The target is a Micrococcaceae protein containing an intracellular proteinase inhibitor BsuPI domain, and the sequence here may be just one domain of it. Its site combines strands, which carry aromatic and charged side chains, with a loop rich in glutamine and serine.

Target sequence: MTVAAETDEKAYGPDEDPVLSLVVRNEGTEPCTVNVGTSQMEFVLTRADERVFSSIDCQQSSQDLQRTIAPGGEERATFEWSRKRSVPGCTPVDQDPAAGGYTLTTRLGARSSDPVEFTLQ

The starting binder is a nanobody: QVQLVESGGGLVQAGGSLRLSCAASGITSGINEMAWYRQDPGKQRALVARIYVKDSTDYDDSVKGRFTISRDNAKNTVHLQMNSLKPEDTAVYYCNALDILRGADYWGQGTQVTVSS

Co-folded model of the target and the binder:
């Protein structure tokens, strides 16, 4: 089982919101049952080593969801980021994300993706 | 609170068509994707179709070319157009929504689709 991160574009203009994906792939030869619920997911955005956003910062509850993924199959979750910053504990943040280079990392349970880079304009 | 209400199920002859609708209420700007699942008697729920935030879609192979998922974002309504129905499509169909920011996976109560041969 592997976890990947994807974005729908590599660069986004001021009026474009990035679409972020968490992808879980079964690259083995046997069916694999895994919890793909929101209790296991995290989308993290960083800029110059600063955490800008996490999907779990404002999460007040979460769900478990067991899925069996066939060999060569995948499961996906897709998130349109509104270009708003977040912090742990969900304290409001007034500053919008600055223009520049960003990194997406996704996690499912103990598995993390390789980082994926994109640019906000 | 988010609520999902399915409609449009019923009895139809093989080869016929049905259109399911799922109206979502109580939604803020957090719903990331919506889907239709179905459950055969004695089996687990299985994905039928999913629609993502920019209207890209994903279908189970058994329904490709026959079913179409679509979304009306102005009304927070998702539809499943089911054409060329087969007896094996008989199931309870559930609407599903994923809200990553709230950490929630919402389900409707289901609507019965019965396809007679």
């Amino acid at each position: 089982m592997t976890v990947a991160a994807e974005t729908d574009e590599k660069a986004y203009g001021p009026d474009e919101d990035p679409v972020l994906s968490l992808v879980v792939r079964n690259e083995g030869t046997e069916p694999c049952t895994v919890n793909v619920g929101t209790s296991q997911m995290e989308f993290v955005l960083t800029r110059a080593d600063e955490r800008v956003f996490s999907s779990i910062d404002c999460q007040q509850s979460s769900q478990d969801l067991q899925r069996t993924i066939a060999p060569g199959g995948e499961e996906r979750a897709t998130f349109e980021w509104s270009r708003k910053r977040s912090v742990p504990g969900c304290t409001p943040v007034d500053q919008d994300p600055a223009a520049g280079g960003y990194t997406l990392t996704t996690r499912l349970g103990a598995r993390s993706s390789d980082p994926v880079e994109f640019t906000l304009q | 609170q988010v609520q999902l209400v399915e409609s449009g199920g019923g009895l139809v002859q093989a080869g016929g068509s049905l259109r399911l609708s799922c109206a979502a209420s109580g939604i803020t700007s957090g719903i990331n994707e919506m889907a239709w699942y179905r459950q055969d008697p004695g089996k687990q729920r299985a994905l039928v179709a999913r629609i993502y935030v920019k209207d890209s879609t994903d279908y189970d192979d058994s329904v490709k070319g026959r079913f179409t998922i679509s979304r009306d974002n102005a009304k927070n309504t998702v539809h499943l157009q089911m054409n060329s129905l087969k007896p094996e499509d008989t199931a309870v169909y559930y609407c599903n929504a994923l809200d990553i920011l709230r950490g929630a996976d919402y389900w409707g109560q289901g609507t019965q689709v019965t396809v007679s041969s």

Numbering is sequential along each chain, not by an antibody scheme. In the binder's CDR3 loop, I100 and L101 rest against target F43, F53 and F79, while the backbone hydrogen-bonds to the target loop around Q59 to Q63. CDR1 and CDR2 meet the strands around target V19 and E75 to E80. Every structure and effect on binding described here comes from modelling and a computed interface score, not from experiment.

## Trial 1

What follows from L to P at position 101, in CDR3?

Prediction: The variant is inferior to the starting design by the score. L101 packs against target F53 and F79 and shares a backbone hydrogen bond with target Q59. Proline lacks an amide hydrogen and might disrupt that pairing, but the variant has no reliable pose to confirm this.

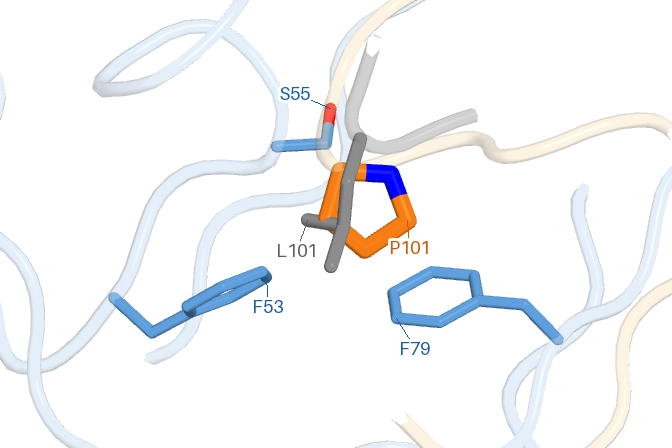
L to P at position 101, with the old side chain gray, the new one orange, and target F53, S55 and F79 blue. Throughout, dashed lines are the polar contacts of just the one model drawn; only those that persist from model to model count as bonds in the text.

## Trial 2

How does D to R at position 55, in CDR2, fare?

Prediction: By the score, it is inferior. D55 has no stable contact with the target, and the variant cannot be placed confidently, so contacts do not explain the cost of reversing this charge.

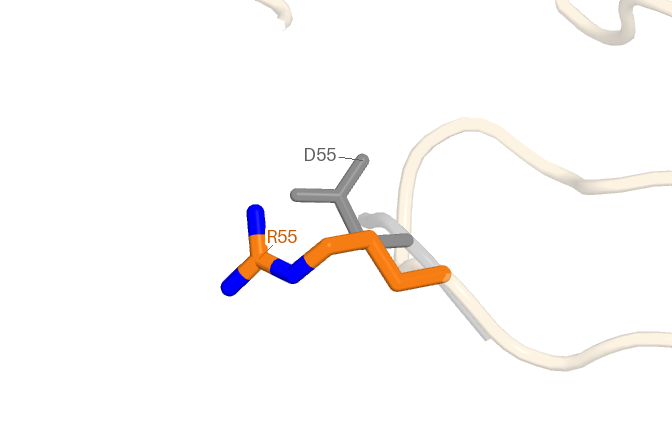
D to R at position 55, with no target residue near enough to draw.

## Trial 3

What does E to Q at position 33, in CDR1, do?

Prediction: This replacement is superior by the score and becomes the running best. E33 hydrogen-bonds to the backbone of target T78, whereas Q33 reaches the backbone of target R76 too. An amide can donate as well as accept hydrogen bonds, which probably suits exposed strand backbone. Meanwhile, binder Y37 loses its hydrogen bond to target R67, and L101 loses its contacts with target F53 and Q59.

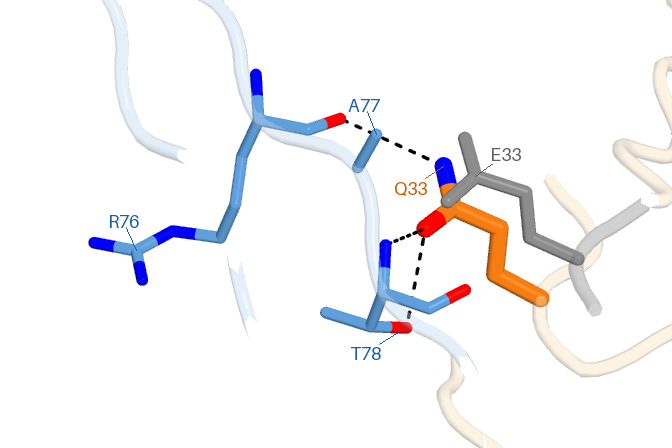
E to Q at position 33, beside target R76, A77 and T78.

## Trial 4

What happens with Q to M at position 33 plus R to Y at position 50, in CDR2?

Prediction: The pair is far inferior by the score, and no dependable pose emerges. Methionine cannot reproduce the hydrogen bonds of Q33 to target R76 and T78, and tyrosine removes a positive charge that grazes target E75. Either loss could matter.

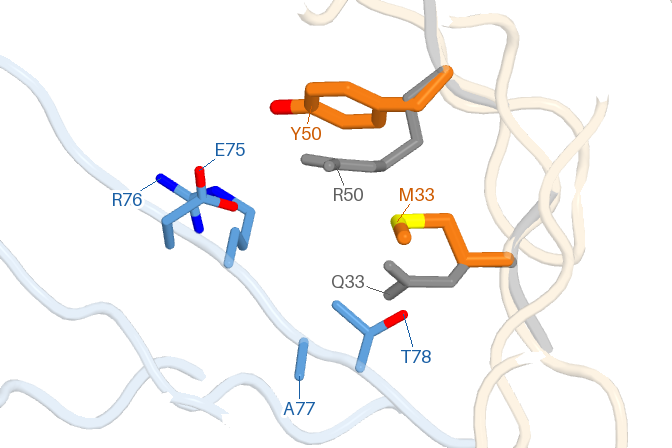
Q to M at position 33 and R to Y at position 50, overlaid on the earlier pose near target E75 to T78.

## Trial 5

How does A to L at position 104, in CDR3, compare?

Prediction: The score is essentially unchanged, and the running best keeps alanine. A104 only brushes target T38 and Q63. Leucine brushes these and target S61, apparently finding little to grip on this polar surface.

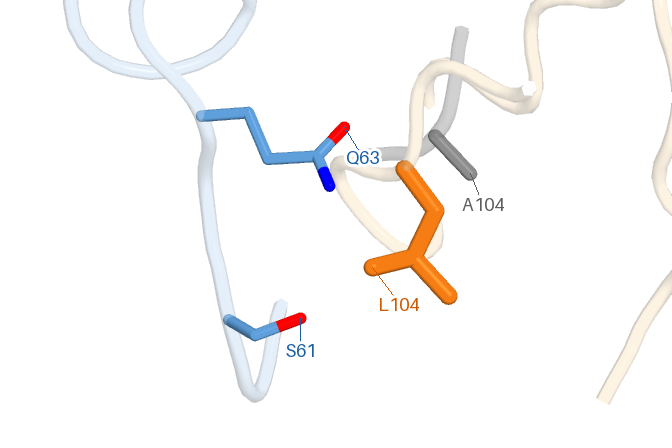
A to L at position 104, near target S61 and Q63.

## Trial 6

With Q33 in place, what does D to R at position 55 do?

Prediction: It is again inferior by the score. Neither residue touches the target steadily, though binder Y52 loses its packing against target R76. The effect may be indirect, through charge or the shape of CDR2.

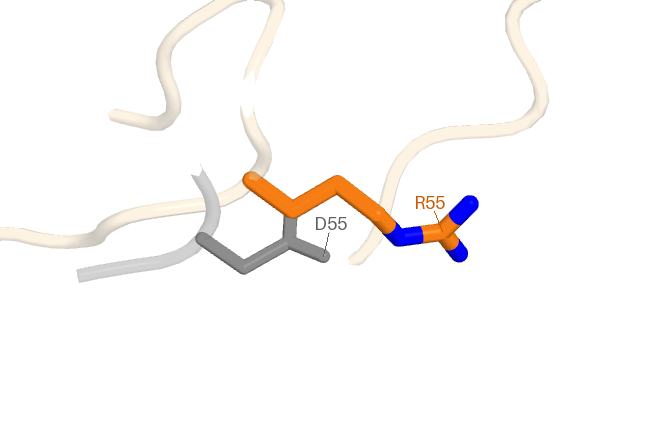
D to R at position 55, with no target residue within drawing range.

## Trial 7

What comes of Y to I at position 52, in CDR2, with L to R at position 101?

Prediction: This variant is far inferior by the score. Y52 lies against target R76 and T78, but isoleucine keeps only T78. L101 lies against target S55 and F79, but arginine keeps only F79. Losing a broad ring and bringing charge to an aromatic patch are both plausible causes.

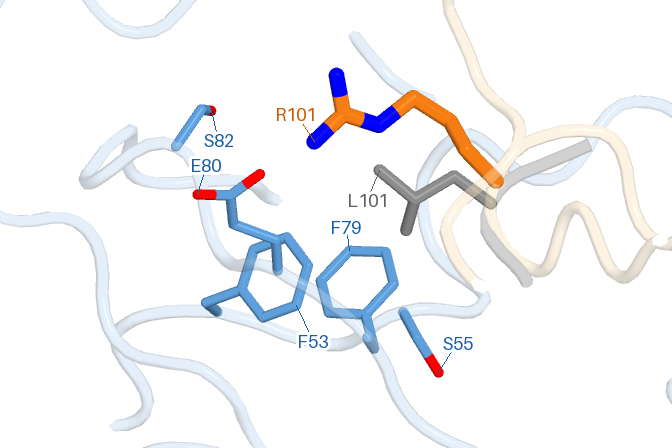
L to R at position 101, near target F53, S55, F79 and E80.

## Trial 8

What is the effect of K to N at position 54, in CDR2, with G to S at position 103, in CDR3?

Prediction: By the score, the result is far inferior. K54 forms a salt bridge with target D8 and packs against target V19, while the G103 backbone hydrogen-bonds to target T38. The variant's placement is uncertain, but the lost charge or the added side chain could be responsible.

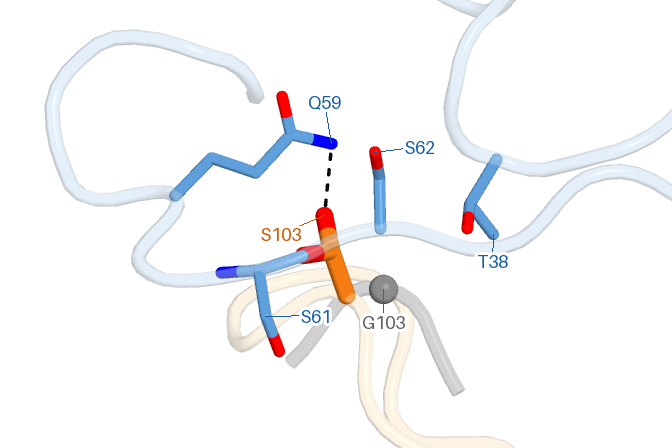
G to S at position 103, near target T38, Q59, S61 and S62.

## Trial 9

How does G to T at position 103 fare alone?

Prediction: Threonine is far inferior by the score and yields no trustworthy pose. Glycine brings its backbone close to target T38, and a branched side chain may obstruct that approach.

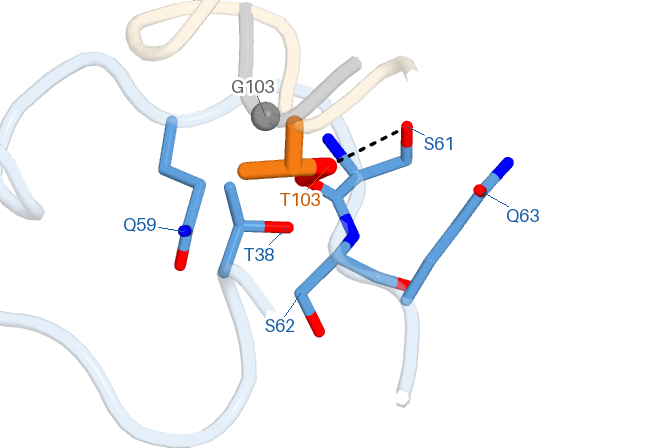
G to T at position 103, beside target T38, Q59 and S61 to S62.

## Trial 10

What follows from Y to R at position 52 with G to Y at position 103?

Prediction: Together they are far inferior by the score, with no reliable placement. Both the packing of Y52 against target R76 and T78 and the bond from G103 to target T38 are at stake, and the effects cannot be separated.

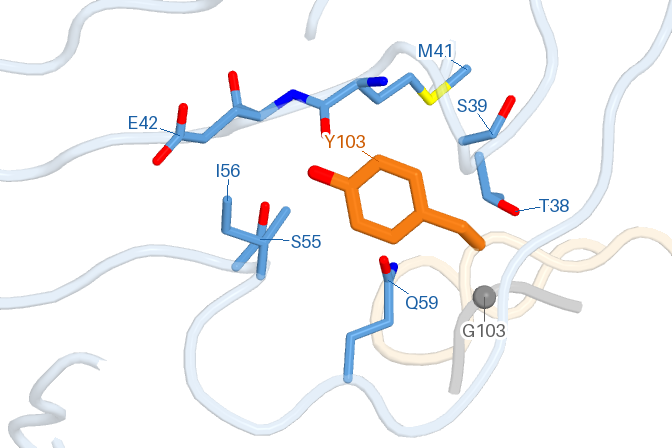
G to Y at position 103, overlaid on the earlier pose near target T38, M41, S55 and Q59.

## Trial 11

What does G to F at position 103 do?

Prediction: The replacement is far inferior by the score. No convincing pose shows the ring gaining anything over glycine's backbone bond to target T38, and it may simply be too bulky.

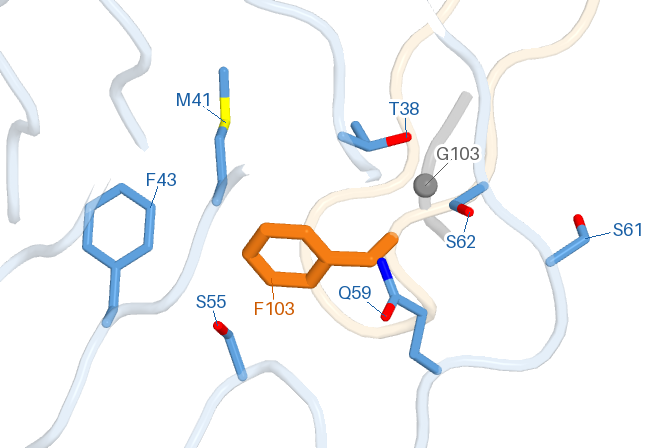
G to F at position 103, among target T38, M41, F43 and Q59.

## Trial 12

How does G to A at position 103 compare?

Prediction: Even alanine is far inferior by the score, and its pose is unresolved. Since a methyl group is enough, the approach to target T38 probably requires either very close spacing or a backbone bend that glycine adopts most easily.

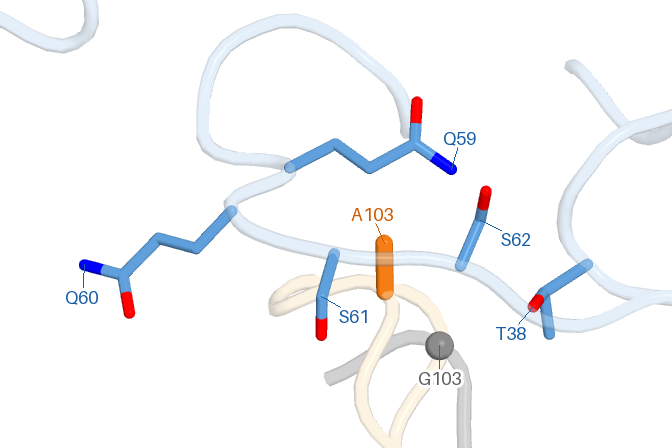
G to A at position 103, near target T38 and Q59 to S62.

## Trial 13

What happens with G to L at position 103 plus A to D at position 104?

Prediction: The combination is far inferior by the score and cannot be positioned with confidence. A104 only skims target T38 and Q63. Losing glycine could account for the result, as the single replacements suggest, so the effect of aspartate remains unknown.

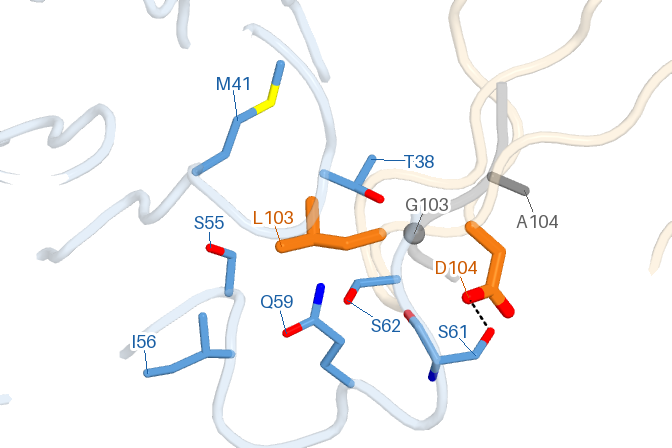
G to L at position 103 and A to D at position 104, near target T38, S55, Q59 and S61.

## Trial 14

What comes of R to Q at position 50 with R to V at position 102, in CDR3?

Prediction: By the score, this pair is inferior. The R102 backbone bonds to target S61, while valine pairs with the backbones of target Q60 and S61 and packs against Q60. Position 50 shifts its faint contacts from target E75 and R76 to R67 and R76, and binder Y37 regains its bond to target R67. These gains do not explain the decline, although removing positive charge might.

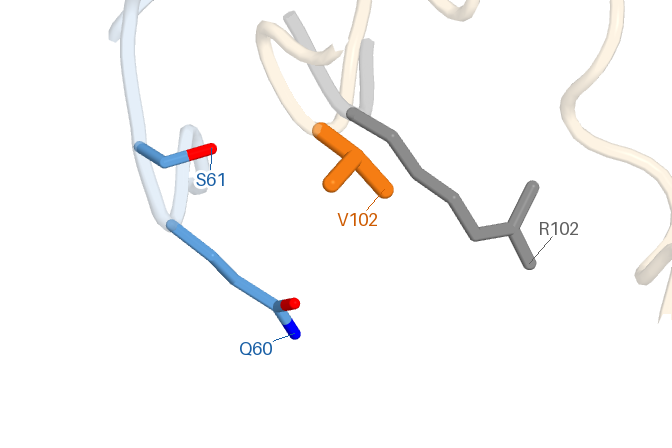
R to V at position 102, beside target Q60 and S61.

## Trial 15

What is the effect of V to K at position 53, in CDR2?

Prediction: Lysine is far inferior by the score. Valine packs against target V19, whereas lysine lies against target E80 and forms a salt bridge with it. Binder Y52 also loses its packing against target R76, though R102 gains backbone pairing with target S61. The new salt bridge seems a poor trade for nonpolar packing.

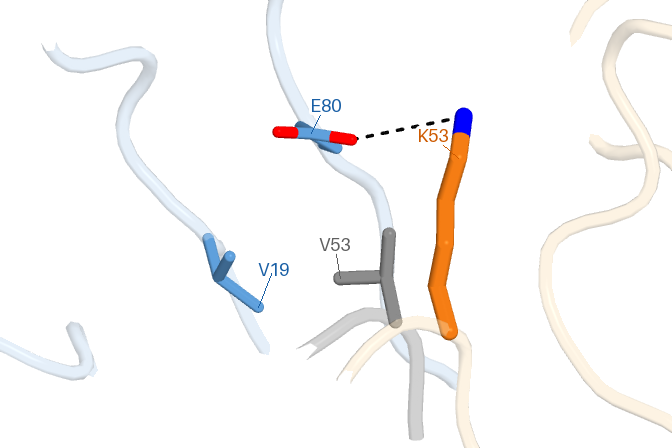
V to K at position 53, with target V19 and E80.

## Trial 16

With Q33 in place, what does L to P at position 101 do?

Prediction: It is far superior by the score, and proline joins Q33 in the running best. Leucine contacts target S55 and F79, while proline packs against the rings of target F53 and F79. Binder I31 gains packing and a backbone hydrogen bond with target E80. Against that, binder N32, Y52 and I100 lose contacts with target F79, T78 and Q59 respectively, and R50 nears the like charge of target R67.

The same replacement is inferior in trial 1, where the only sequence difference is E33. With Q33, position 101 has already lost its backbone bond to target Q59, so proline may now shape the loop at less cost.

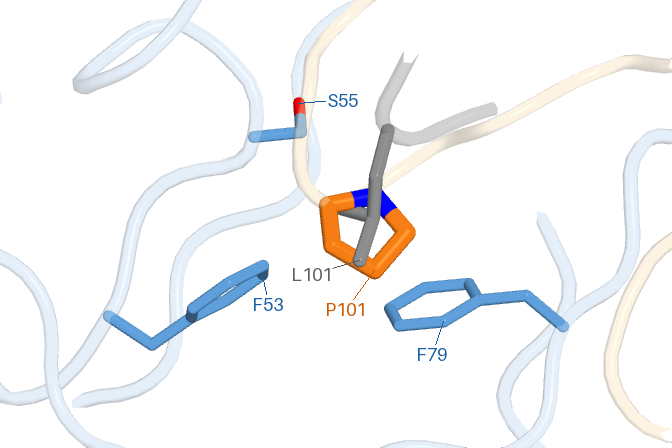
L to P at position 101, beside target F53, S55 and F79.

## Trial 17

How does P to S at position 101 fare with R to H at position 102?

Prediction: The pair is superior by the score, and both replacements enter the running best. Serine only grazes the target rings that proline packs against. Histidine, however, exchanges arginine's glancing contacts for packing and a backbone hydrogen bond with target Q60.

Binder A104 also gains packing against target Q60, K54 forms a salt bridge with target E80, and Q33 regains its bond to target R76. Binder I31 lets go of target E80, and W107 loses a hydrogen bond to target Q63. A closer fit around target Q60 may explain the gain, but neither replacement can be credited alone.

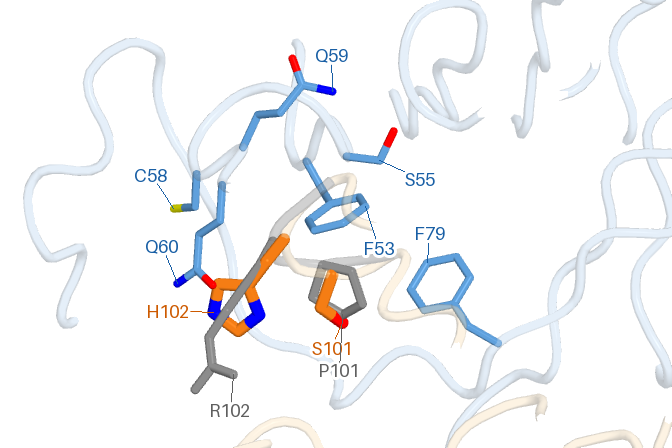
P to S at position 101 and R to H at position 102, near target F53, S55, Q60 and F79.

## Trial 18

What follows from A to W at position 104 with Y to A at position 106, both in CDR3?

Prediction: This design is far inferior by the score. A104 fits against target Q60 and S61, but tryptophan merely skims S61. Y106 hydrogen-bonds to target Q60, but alanine makes no lasting contact. Contacts along the target strands are both gained and lost. A loosened hold on target Q60 is a likely cause.

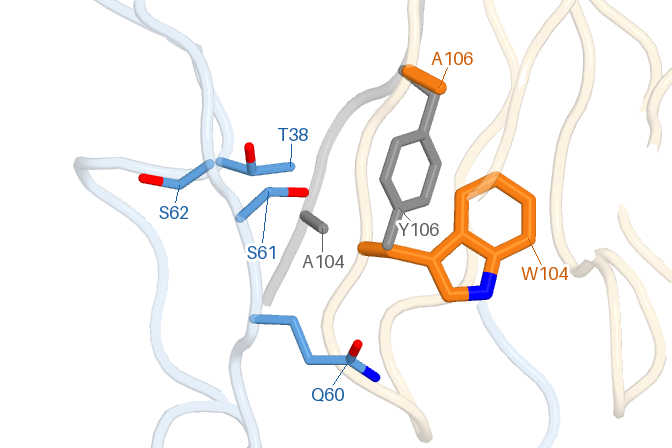
A to W at position 104 and Y to A at position 106, near target T38 and Q60 to S62.

## Trial 19

What happens with Y to S at position 52 plus S to Y at position 101?

Prediction: By the score, the variant is far inferior, and its pose is uncertain. Serine removes the ring that lies against target R76, while tyrosine may crowd the space beside target F53 and F79. Either could contribute.

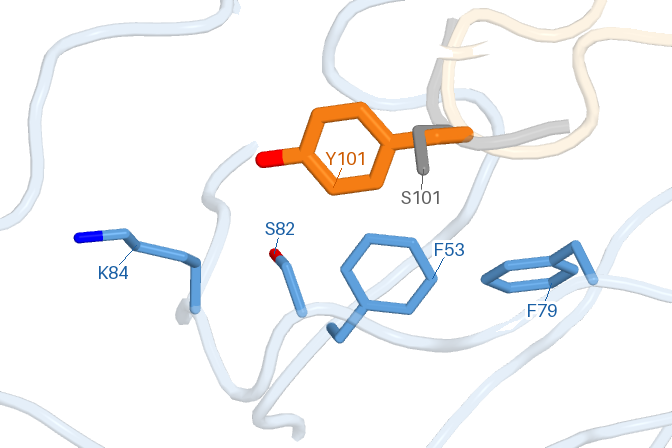
S to Y at position 101, near target F53, F79, S82 and K84.

## The resulting design

The best design overall comes from trial 17: QVQLVESGGGLVQAGGSLRLSCAASGITSGINQMAWYRQDPGKQRALVARIYVKDSTDYDDSVKGRFTISRDNAKNTVHLQMNSLKPEDTAVYYCNALDISHGADYWGQGTQVTVSS

It carries E to Q at position 33, L to S at position 101 and R to H at position 102. It is far superior to the start by the score, and its interface is predicted with confidence.

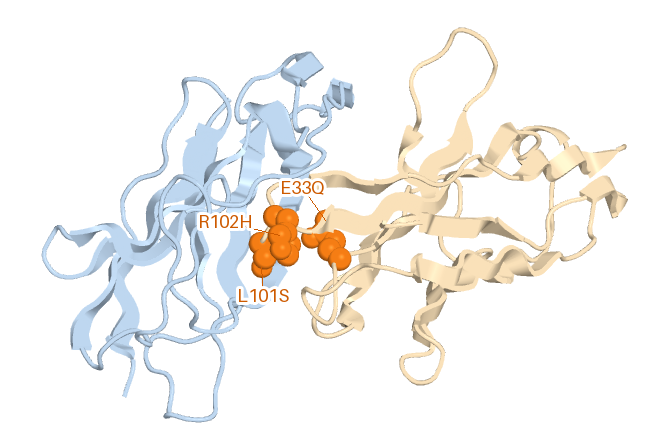
The whole final complex, with the target pale blue, the binder pale orange and the side chains that differ from the start as orange spheres.

## What the target wants

Along the target strands, the predictions favor an amide at binder position 33, bonding to the backbone of target R76 and T78, surrounded by nonpolar and aromatic packing. Binder Y52 meets target R76, V53 meets target V19, T78 and F79, and the untested L98 and I100 together cover target F43 and A77 to F79. Binder R50 and K54 supply positive partners for target E75 and E80.

Along the polar target loop, they favor a close CDR3 backbone fit, with glycine at 103 bonding to target S55 and Q59 in the final model. Binder H102, a small A104 and Y106 gather around target Q60, while D105 holds target T38, S61 and Q63. With Q33 present, position 101 does best with a compact residue: proline, or serine when paired with H102.

The predictions disfavor every side chain tried at binder position 103, lysine at 53 and arginine at 55. Paired replacements also caution, less directly, against removing R50, Y52 or Y106, or placing arginine or tyrosine at 101 or tryptophan at 104.